The target was elongation factor 1-beta from Thermoprotei.

Target sequence: MADVVAIVKIYPSEDVSDMESLILRISESLPNTYRIIANETIEIAYGYKALLLHIRFPENTEGGTEELESKILSVTGVSSVEIEAVSRVL

Starting nanobody, numbered sequentially: QVQLQESGGGLVQPGGSLRLSCAASGFTFSDYAMYWVRQAPEKGLEWVSTILAGSGITYYKDSVKGRFTVSRDNAKNTLYLQMNSLKPEDAAQYYCAREGDEDEKYNPYAYRGQGTQVTVSS

In silico complex, binder last:
């Protein structure tokens, strides 16, 4: 069955200083059908970095990216979540 | 077992070009997304580029967009990185990496080779 990859930009709250810890909390919040396959921190302002995640999950996931966004947004230290792109792996 | 072998690194002047290759074996190459990552001295591992399986859709770190091109040849089980307009900040050990298996929720870059060195100096 086909998977997709979502490129997810995550804006941490101001007091997050450990991106690896944030990534691990995000991973723990997601059902096992989601896999974080790449990550990058990007600087969006002086001293403030966003997290860019590549997340692979089944194409037939009900609601598309709704669950993904909701789960990530619920994680302590996440201020907002944006879906930059969704691409089929096929 | 997964084997990845990078090659094509070397010494180049700023503005120069290099083409990296990665020979893959021990898995069905065409089924997996592949990455280029790099590590400069005293720095952590940095993602550079992704190419998806099947569709061949590519993603790039912003600082390399327009200069680097990732490609794959599934018939030859080979991943490539064409690097143009190289800058001193691109100097690093470059690794190709394979995405994790379905049961690996978070294990980026665990499957990578020994790397190939890119040095950019005047």
């Amino acid at each position: 069955m086909a998977d997709v990859v979502a490129i997810v930009k995550i804006y941490p709250s101001e007091d997050v200083s450990d991106m690896e810890s944030l990534i691990l909390r995000i991973s723990e919040s997601l059902p096992n059908t989601y896999r974080i396959i790449a990550n990058e921190t990007i600087e969006i302002a002086y001293g403030y970095k966003a997290l860019l995640l590549h997340i692979r999950f089944p194409e037939n996931t009900e609601g598309g990216t709704e669950e993904l966004e909701s789960k990530i947004l619920s994680v302590t230290g996440v201020s907002s979540v944006e879906i930059e792109a969704v691409s089929r792996v096929l | 077992q997964v084997q990845l072998q990078e090659s094509g690194g070397g010494l180049v002047q700023p503005g120069g070009s290099l083409r990296l290759s990665c020979a893959a074996s021990g898995f069905t190459f065409s089924d997996y997304a592949m990455y280029w990552v790099r590590q400069a001295p005293e720095k952590g591992l940095e993602w550079v580029s992704t190419i998806l399986a099947g569709s061949g859709i590519t993603y790039y770190k912003d600082s390399v967009k327009g200069r680097f091109t990732v490609s794959r040849d599934n018939a030859k089980n080979t991943l490539y990185l064409q690097m143009n307009s190289l800058k001193p900040e691109d100097a690093a050990q470059y690794y190709c990496a394979r995405e994790g298996d379905e049961d690996e929720k978070y294990n980026p870059y665990a499957y990578r080779g020994q790397g190939t060195q890119v040095t950019v100096s005047s």

All structures and outcomes here were predicted rather than measured, and real binding may differ.

The first design carried Y109I, in the binder's CDR3, and it ranked far lower than the starting nanobody. Tyr109 had rested against target Ala38 and hydrogen-bonded to the backbone of target Asn39. With isoleucine, the binder could no longer be placed reliably, which suggested that the ring, its hydroxyl or both helped to anchor the loop. The starting sequence remained the working design.

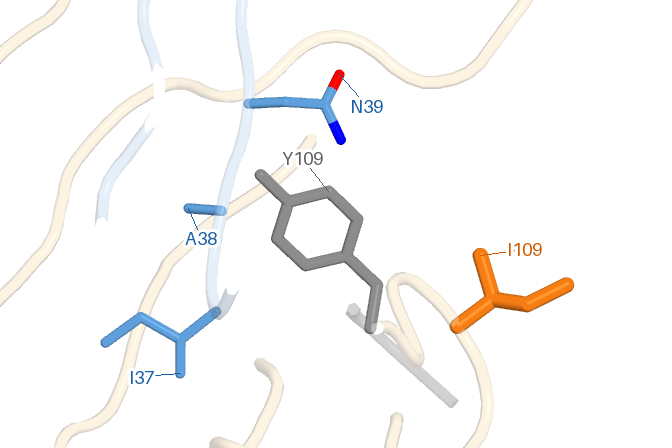
Y109I is overlaid on the earlier pose near target Ile37, Ala38 and Asn39, with the old side chain gray, the new one orange and target residues blue. Dashes in these pictures mark polar contacts in a single prediction; the text counts only contacts that most of the models share.

Y106N, also in CDR3, had a strongly negative predicted effect. Binder Tyr106 had lain against target Ile23 and Leu24, in a helix, and Ile36, in a strand, while hydrogen-bonding to target Glu20 and Asn39. The variant had no dependable pose. Asparagine can form hydrogen bonds, but it was probably a poor cover for this nonpolar patch.

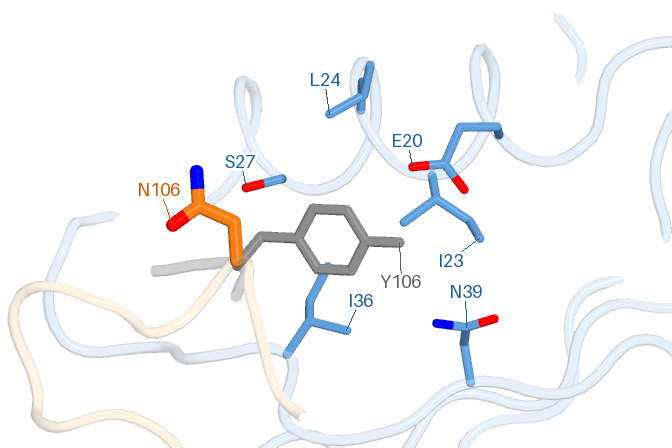
Y106N is overlaid on the earlier pose among target Glu20, Ile23, Leu24, Ile36 and Asn39.

In CDR2, Y59L was computed to be unfavorable. The ring of binder Tyr59 had contacted Ile7 and His54 on the target's strands, and the residue had made a hydrogen bond to target Ser87. Leucine left the binder's placement uncertain. It is nonpolar, but its shorter, branched shape may not have reached the same surface.

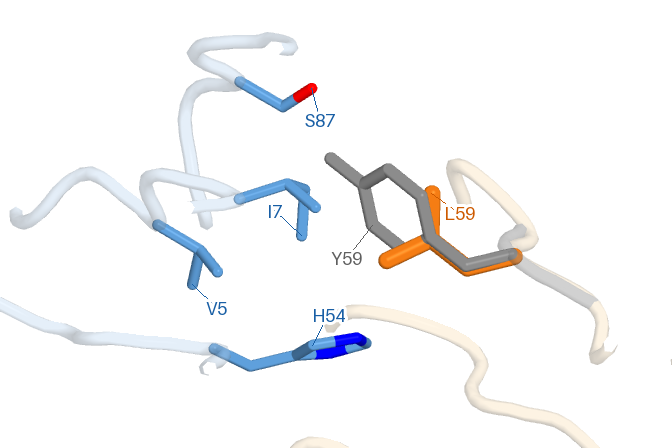
Y59L is shown on the earlier pose with target Val5, Ile7, His54 and Ser87.

The CDR3 mutation E102S left the ranking essentially unchanged. Binder Glu102 had only grazed target Arg35, and serine did the same. Although it lay near an opposite charge, the glutamate had formed no salt bridge and seemed to contribute little. The mutation was not kept.

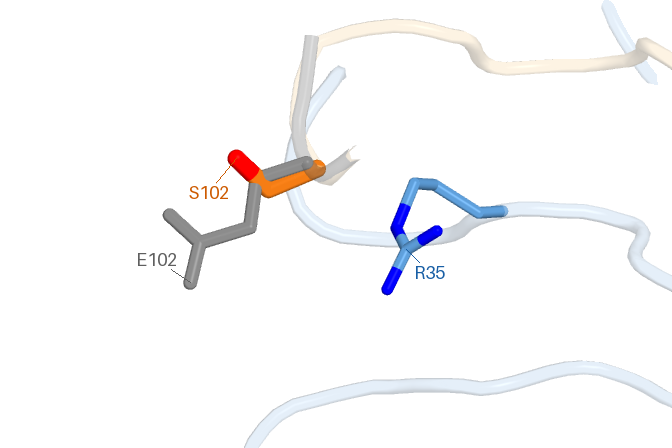
E102S is shown beside target Arg35.

With Y106Q, the modelled interaction became much weaker. No reliable pose emerged to replace the tyrosine's contacts with target Ile23, Leu24 and Ile36. Glutamine reaches farther than asparagine yet fared similarly, which pointed to a mismatch between a polar amide and a hydrophobic surface.

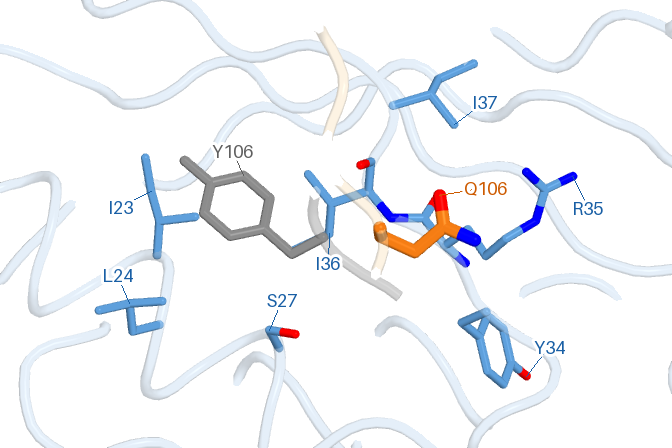
Y106Q is laid onto the earlier pose near target Ile23, Leu24, Ser27 and Ile36.

The design with P108Y in CDR3 was inferior by the score. Binder Pro108 had made only glancing contact with target Ile37, Ala38 and Asn39, and the tyrosine variant could not be positioned with confidence. Proline had little contact to lose, so the cost may have come from fitting a bulky ring into this part of the loop.

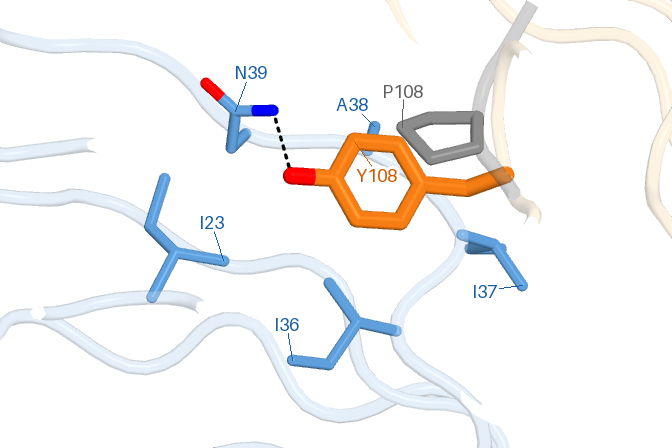
P108Y is shown with target Ile23 and the stretch from Ile36 to Asn39.

Y59F had a neutral predicted effect. Phenylalanine preserved the packing against target Ile7 and His54 but gave up the hydrogen bond to Ser87, and binder Tyr106 picked up contact with target Glu20. The hydroxyl at position 59 therefore looked dispensable as long as the packing survived.

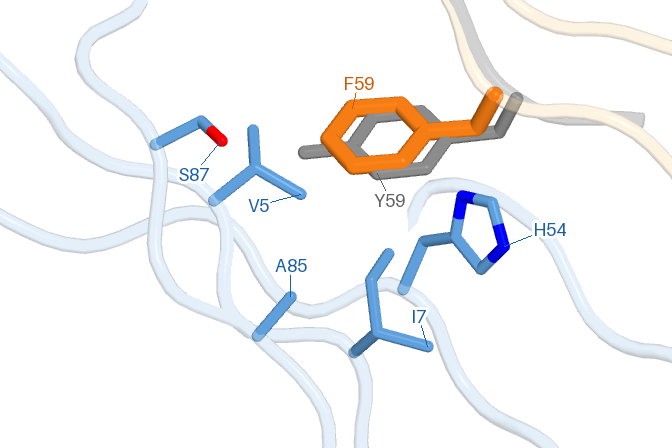
Y59F is shown among target Val5, Ile7, His54, Ala85 and Ser87.

Y59M ranked about level with the working design. Methionine touched target Val5 as well as Ile7 and His54, without the Ser87 hydrogen bond, and binder Tyr106 again gained contact with target Glu20. A ring was apparently not required, and a long, flexible chain may have reached where leucine could not. Neither Y59F nor Y59M was carried forward.

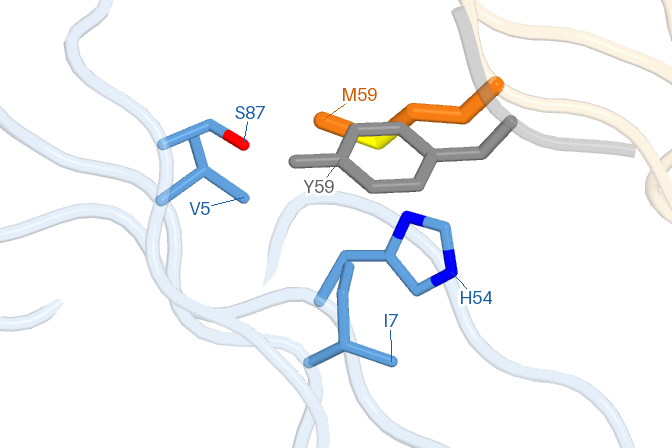
Y59M is shown against target Val5, Ile7, His54 and Ser87.

P108N was computed to be favorable. Where proline had merely brushed the target strand, binder Asn108 formed a hydrogen bond to target Asn39. A small amide plausibly suited this polar neighbor without the bulk of tyrosine, although freeing the backbone from proline's ring could also have helped. This variant became the working design.

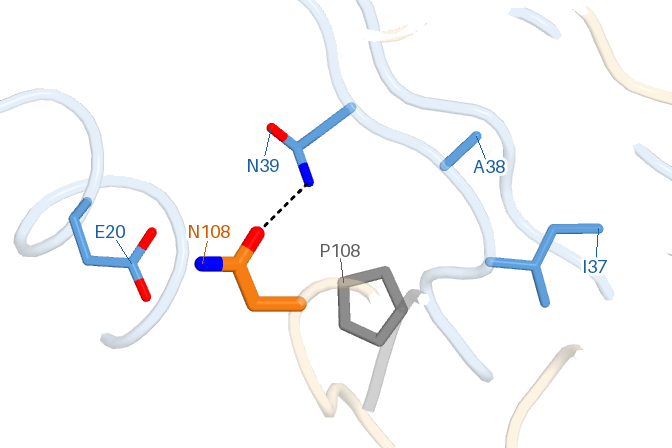
P108N is shown with target Glu20, Ile37, Ala38 and Asn39.

On that background, E104A in CDR3 ranked lower. Binder Glu104 had been in marginal contact with target Arg35, whereas Ala104 made a hydrogen bond to it through its own backbone. The contacts did not explain the decline, and the mutation was dropped.

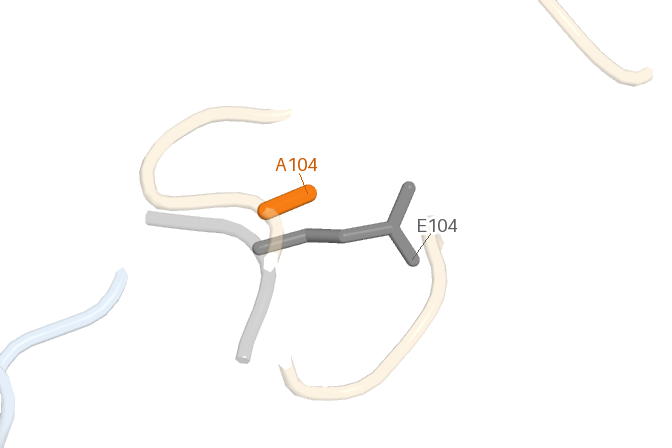
E104A is shown with no target residue close enough to be drawn.

For Y109H, the predicted effect was strongly negative. The tyrosine had contacted target Ala38 and the backbone of Asn39, and histidine gave no trustworthy pose. Histidine is aromatic and can hydrogen-bond, but it is shorter and more polar. Together with Y109I, this suggested that the site depended on tyrosine's size and the reach of its hydroxyl.

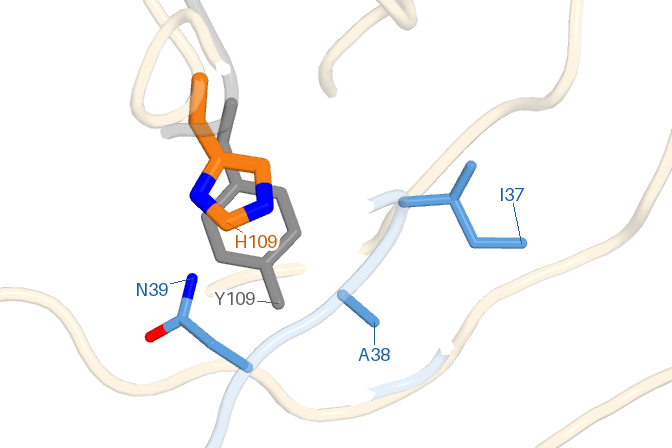
Y109H is shown beside target Ile37, Ala38 and Asn39.

With Y106I, the modelled interaction became much stronger. In the working design, binder Tyr106 had hydrogen-bonded to target Glu20 and leaned on Glu20, Ile23, Leu24 and Ile36. Isoleucine instead sat against target Leu24, Ser27 and Ile36. Binder Asn107 gained a backbone-to-backbone hydrogen bond with target Ile36 and a bond to the backbone of target Ile37, and the backbone of binder Asp62 bonded to target Glu40.

In exchange, binder Tyr35 lost its bond to the target Ile37 backbone, and binder Tyr109 lost its contacts with target Ala38 and Asn39. A compact hydrophobic side chain probably suited the patch in a way the amides had not, while letting the loop settle along the target strand. The working design was now Y106I/P108N.

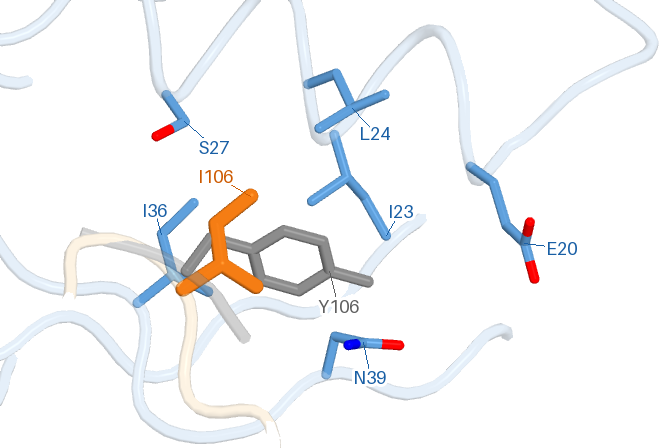
Y106I is shown among target Glu20, Ile23, Leu24, Ser27, Ile36 and Asn39.

At the neighboring position, N107Y made no appreciable difference to the score. Tyrosine retained the backbone pairing with target Ile36, spread across target Ile36 through Asn39 and hydrogen-bonded to Asn39. However, the asparagine's bond to the Ile37 backbone disappeared, binder Lys61 lost its salt bridge with target Glu40, and binder Ile106 lost contact with target Leu24 and Ser27. The gains and losses may have cancelled, and Asn107 stayed.

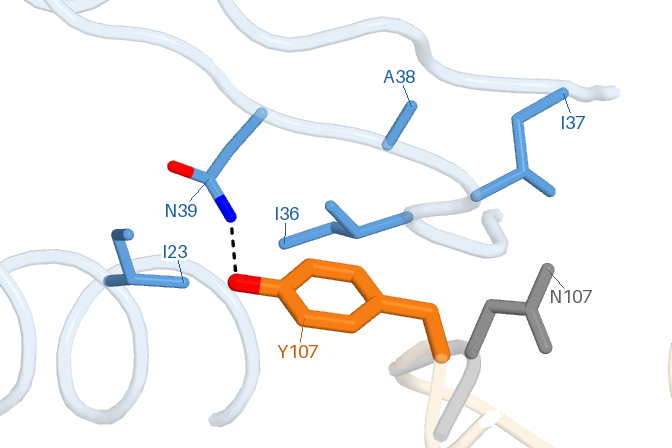
N107Y is shown with target Ile23, Ile36, Ile37, Ala38 and Asn39.

E99I, near the start of CDR3, was computed to be highly unfavorable. Binder Glu99 had formed salt bridges with target Arg35 and Arg56, and with isoleucine the complex had no well-defined arrangement. A nonpolar side chain cannot pair with these positive charges, which likely accounted for the drop.

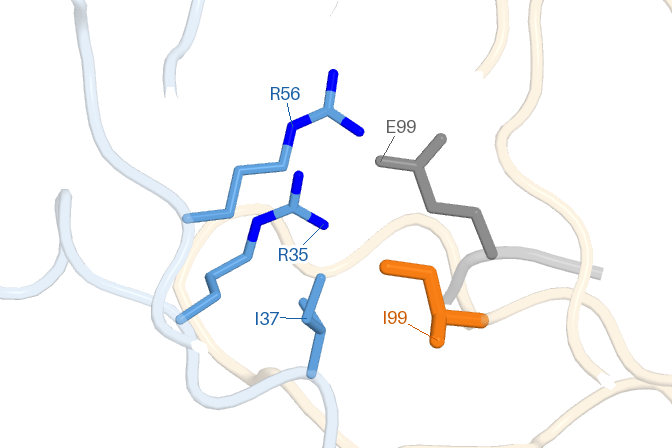
E99I is overlaid on the earlier pose near target Arg35, Ile37 and Arg56.

The Y59N design was far inferior by the score. Binder Tyr59 had been covering target Val5, Ile7 and His54 and bonding to Ser87, while the variant could not be placed reliably. Since phenylalanine and methionine had been tolerated earlier, the loss of nonpolar bulk was a likelier cause than the loss of the hydroxyl.

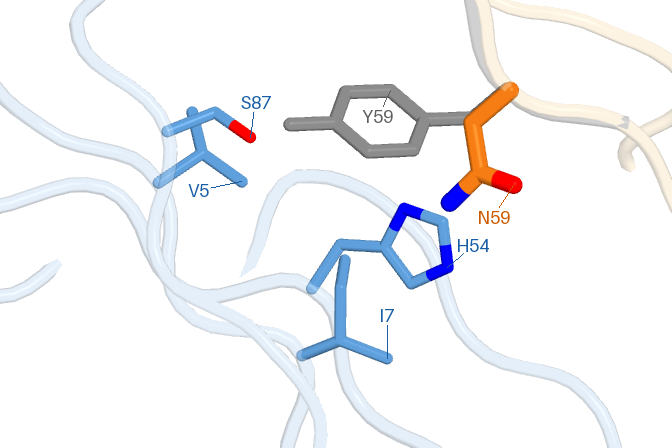
Y59N is laid onto the earlier pose with target Val5, Ile7, His54 and Ser87.

I106P ranked far lower than the working design. The binder adopted a different pose, in which Pro106 only skimmed target Ser87 and made none of isoleucine's contacts with target Leu24, Ser27 and Ile36. Proline is nonpolar but constrains the backbone, and it may have distorted the segment whose flanking residues paired with target Ile36. Ile106 was retained.

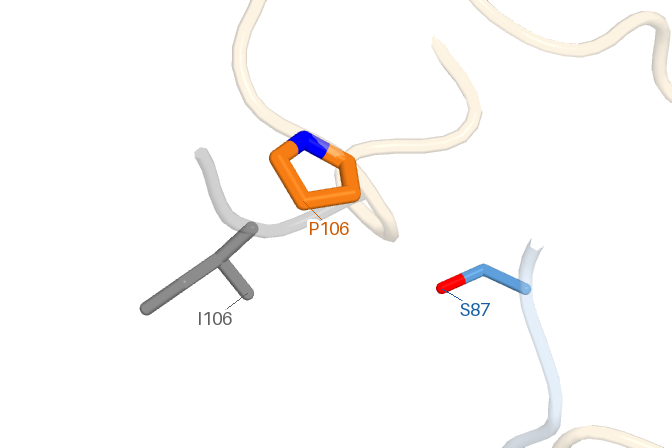
I106P is shown near target Ser87, with the old binder laid onto the new pose.

For E104Q, the predicted effect was positive. Glutamine, like glutamate, made only faint contact with target Arg35, and the backbone of binder Asp101 lost its hydrogen bond to that arginine. These contacts did not account for the gain. Nor was removing the charge a sufficient explanation, since alanine had ranked lower on an earlier background. The mutation was carried forward.

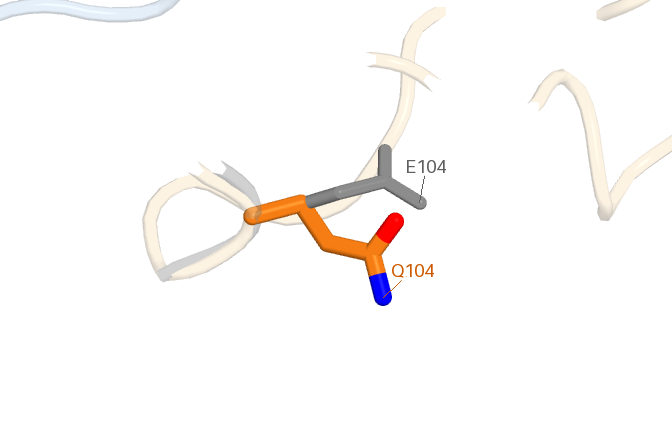
E104Q is shown without target residues, as none lay near enough to draw.

The best design overall was E104Q/Y106I/P108N, which ranked far higher than the start and had a confidently predicted interface.

Final sequence: QVQLQESGGGLVQPGGSLRLSCAASGFTFSDYAMYWVRQAPEKGLEWVSTILAGSGITYYKDSVKGRFTVSRDNAKNTLYLQMNSLKPEDAAQYYCAREGDEDQKINNYAYRGQGTQVTVSS

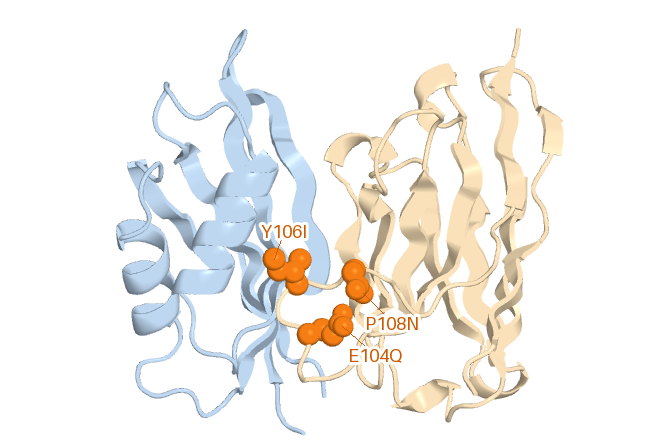
The whole final complex is shown with the target pale blue, the binder pale orange and the side chains of E104Q/Y106I/P108N as orange spheres.

Against this target, the predictions favored a CDR3 lying along the strand around target Ile36 and Ile37. Binder Lys105 and Asn107 paired with the Ile36 backbone, and between them position 106 did best with a compact hydrophobic isoleucine facing target Leu24, Ser27 and Ile36. The predictions also favored an acidic residue at binder position 99 for target Arg35 and Arg56, and tyrosine at 109, which ended up bonded to the target Ile37 backbone. Binder position 59 called for an aromatic or long nonpolar side chain over target Ile7 and His54. Asparagine at 108 and glutamine at 104 were preferred, although neither was among the main final contacts. Binder Tyr35, Trp47, Leu52, Ser55, Lys61 and Asp62 completed the modelled interface but were never varied.

The changes to avoid in the binder, according to the predictions, were amides or proline at 106, isoleucine at 99, isoleucine or histidine at 109, leucine or asparagine at 59, tyrosine at 108 and alanine at 104.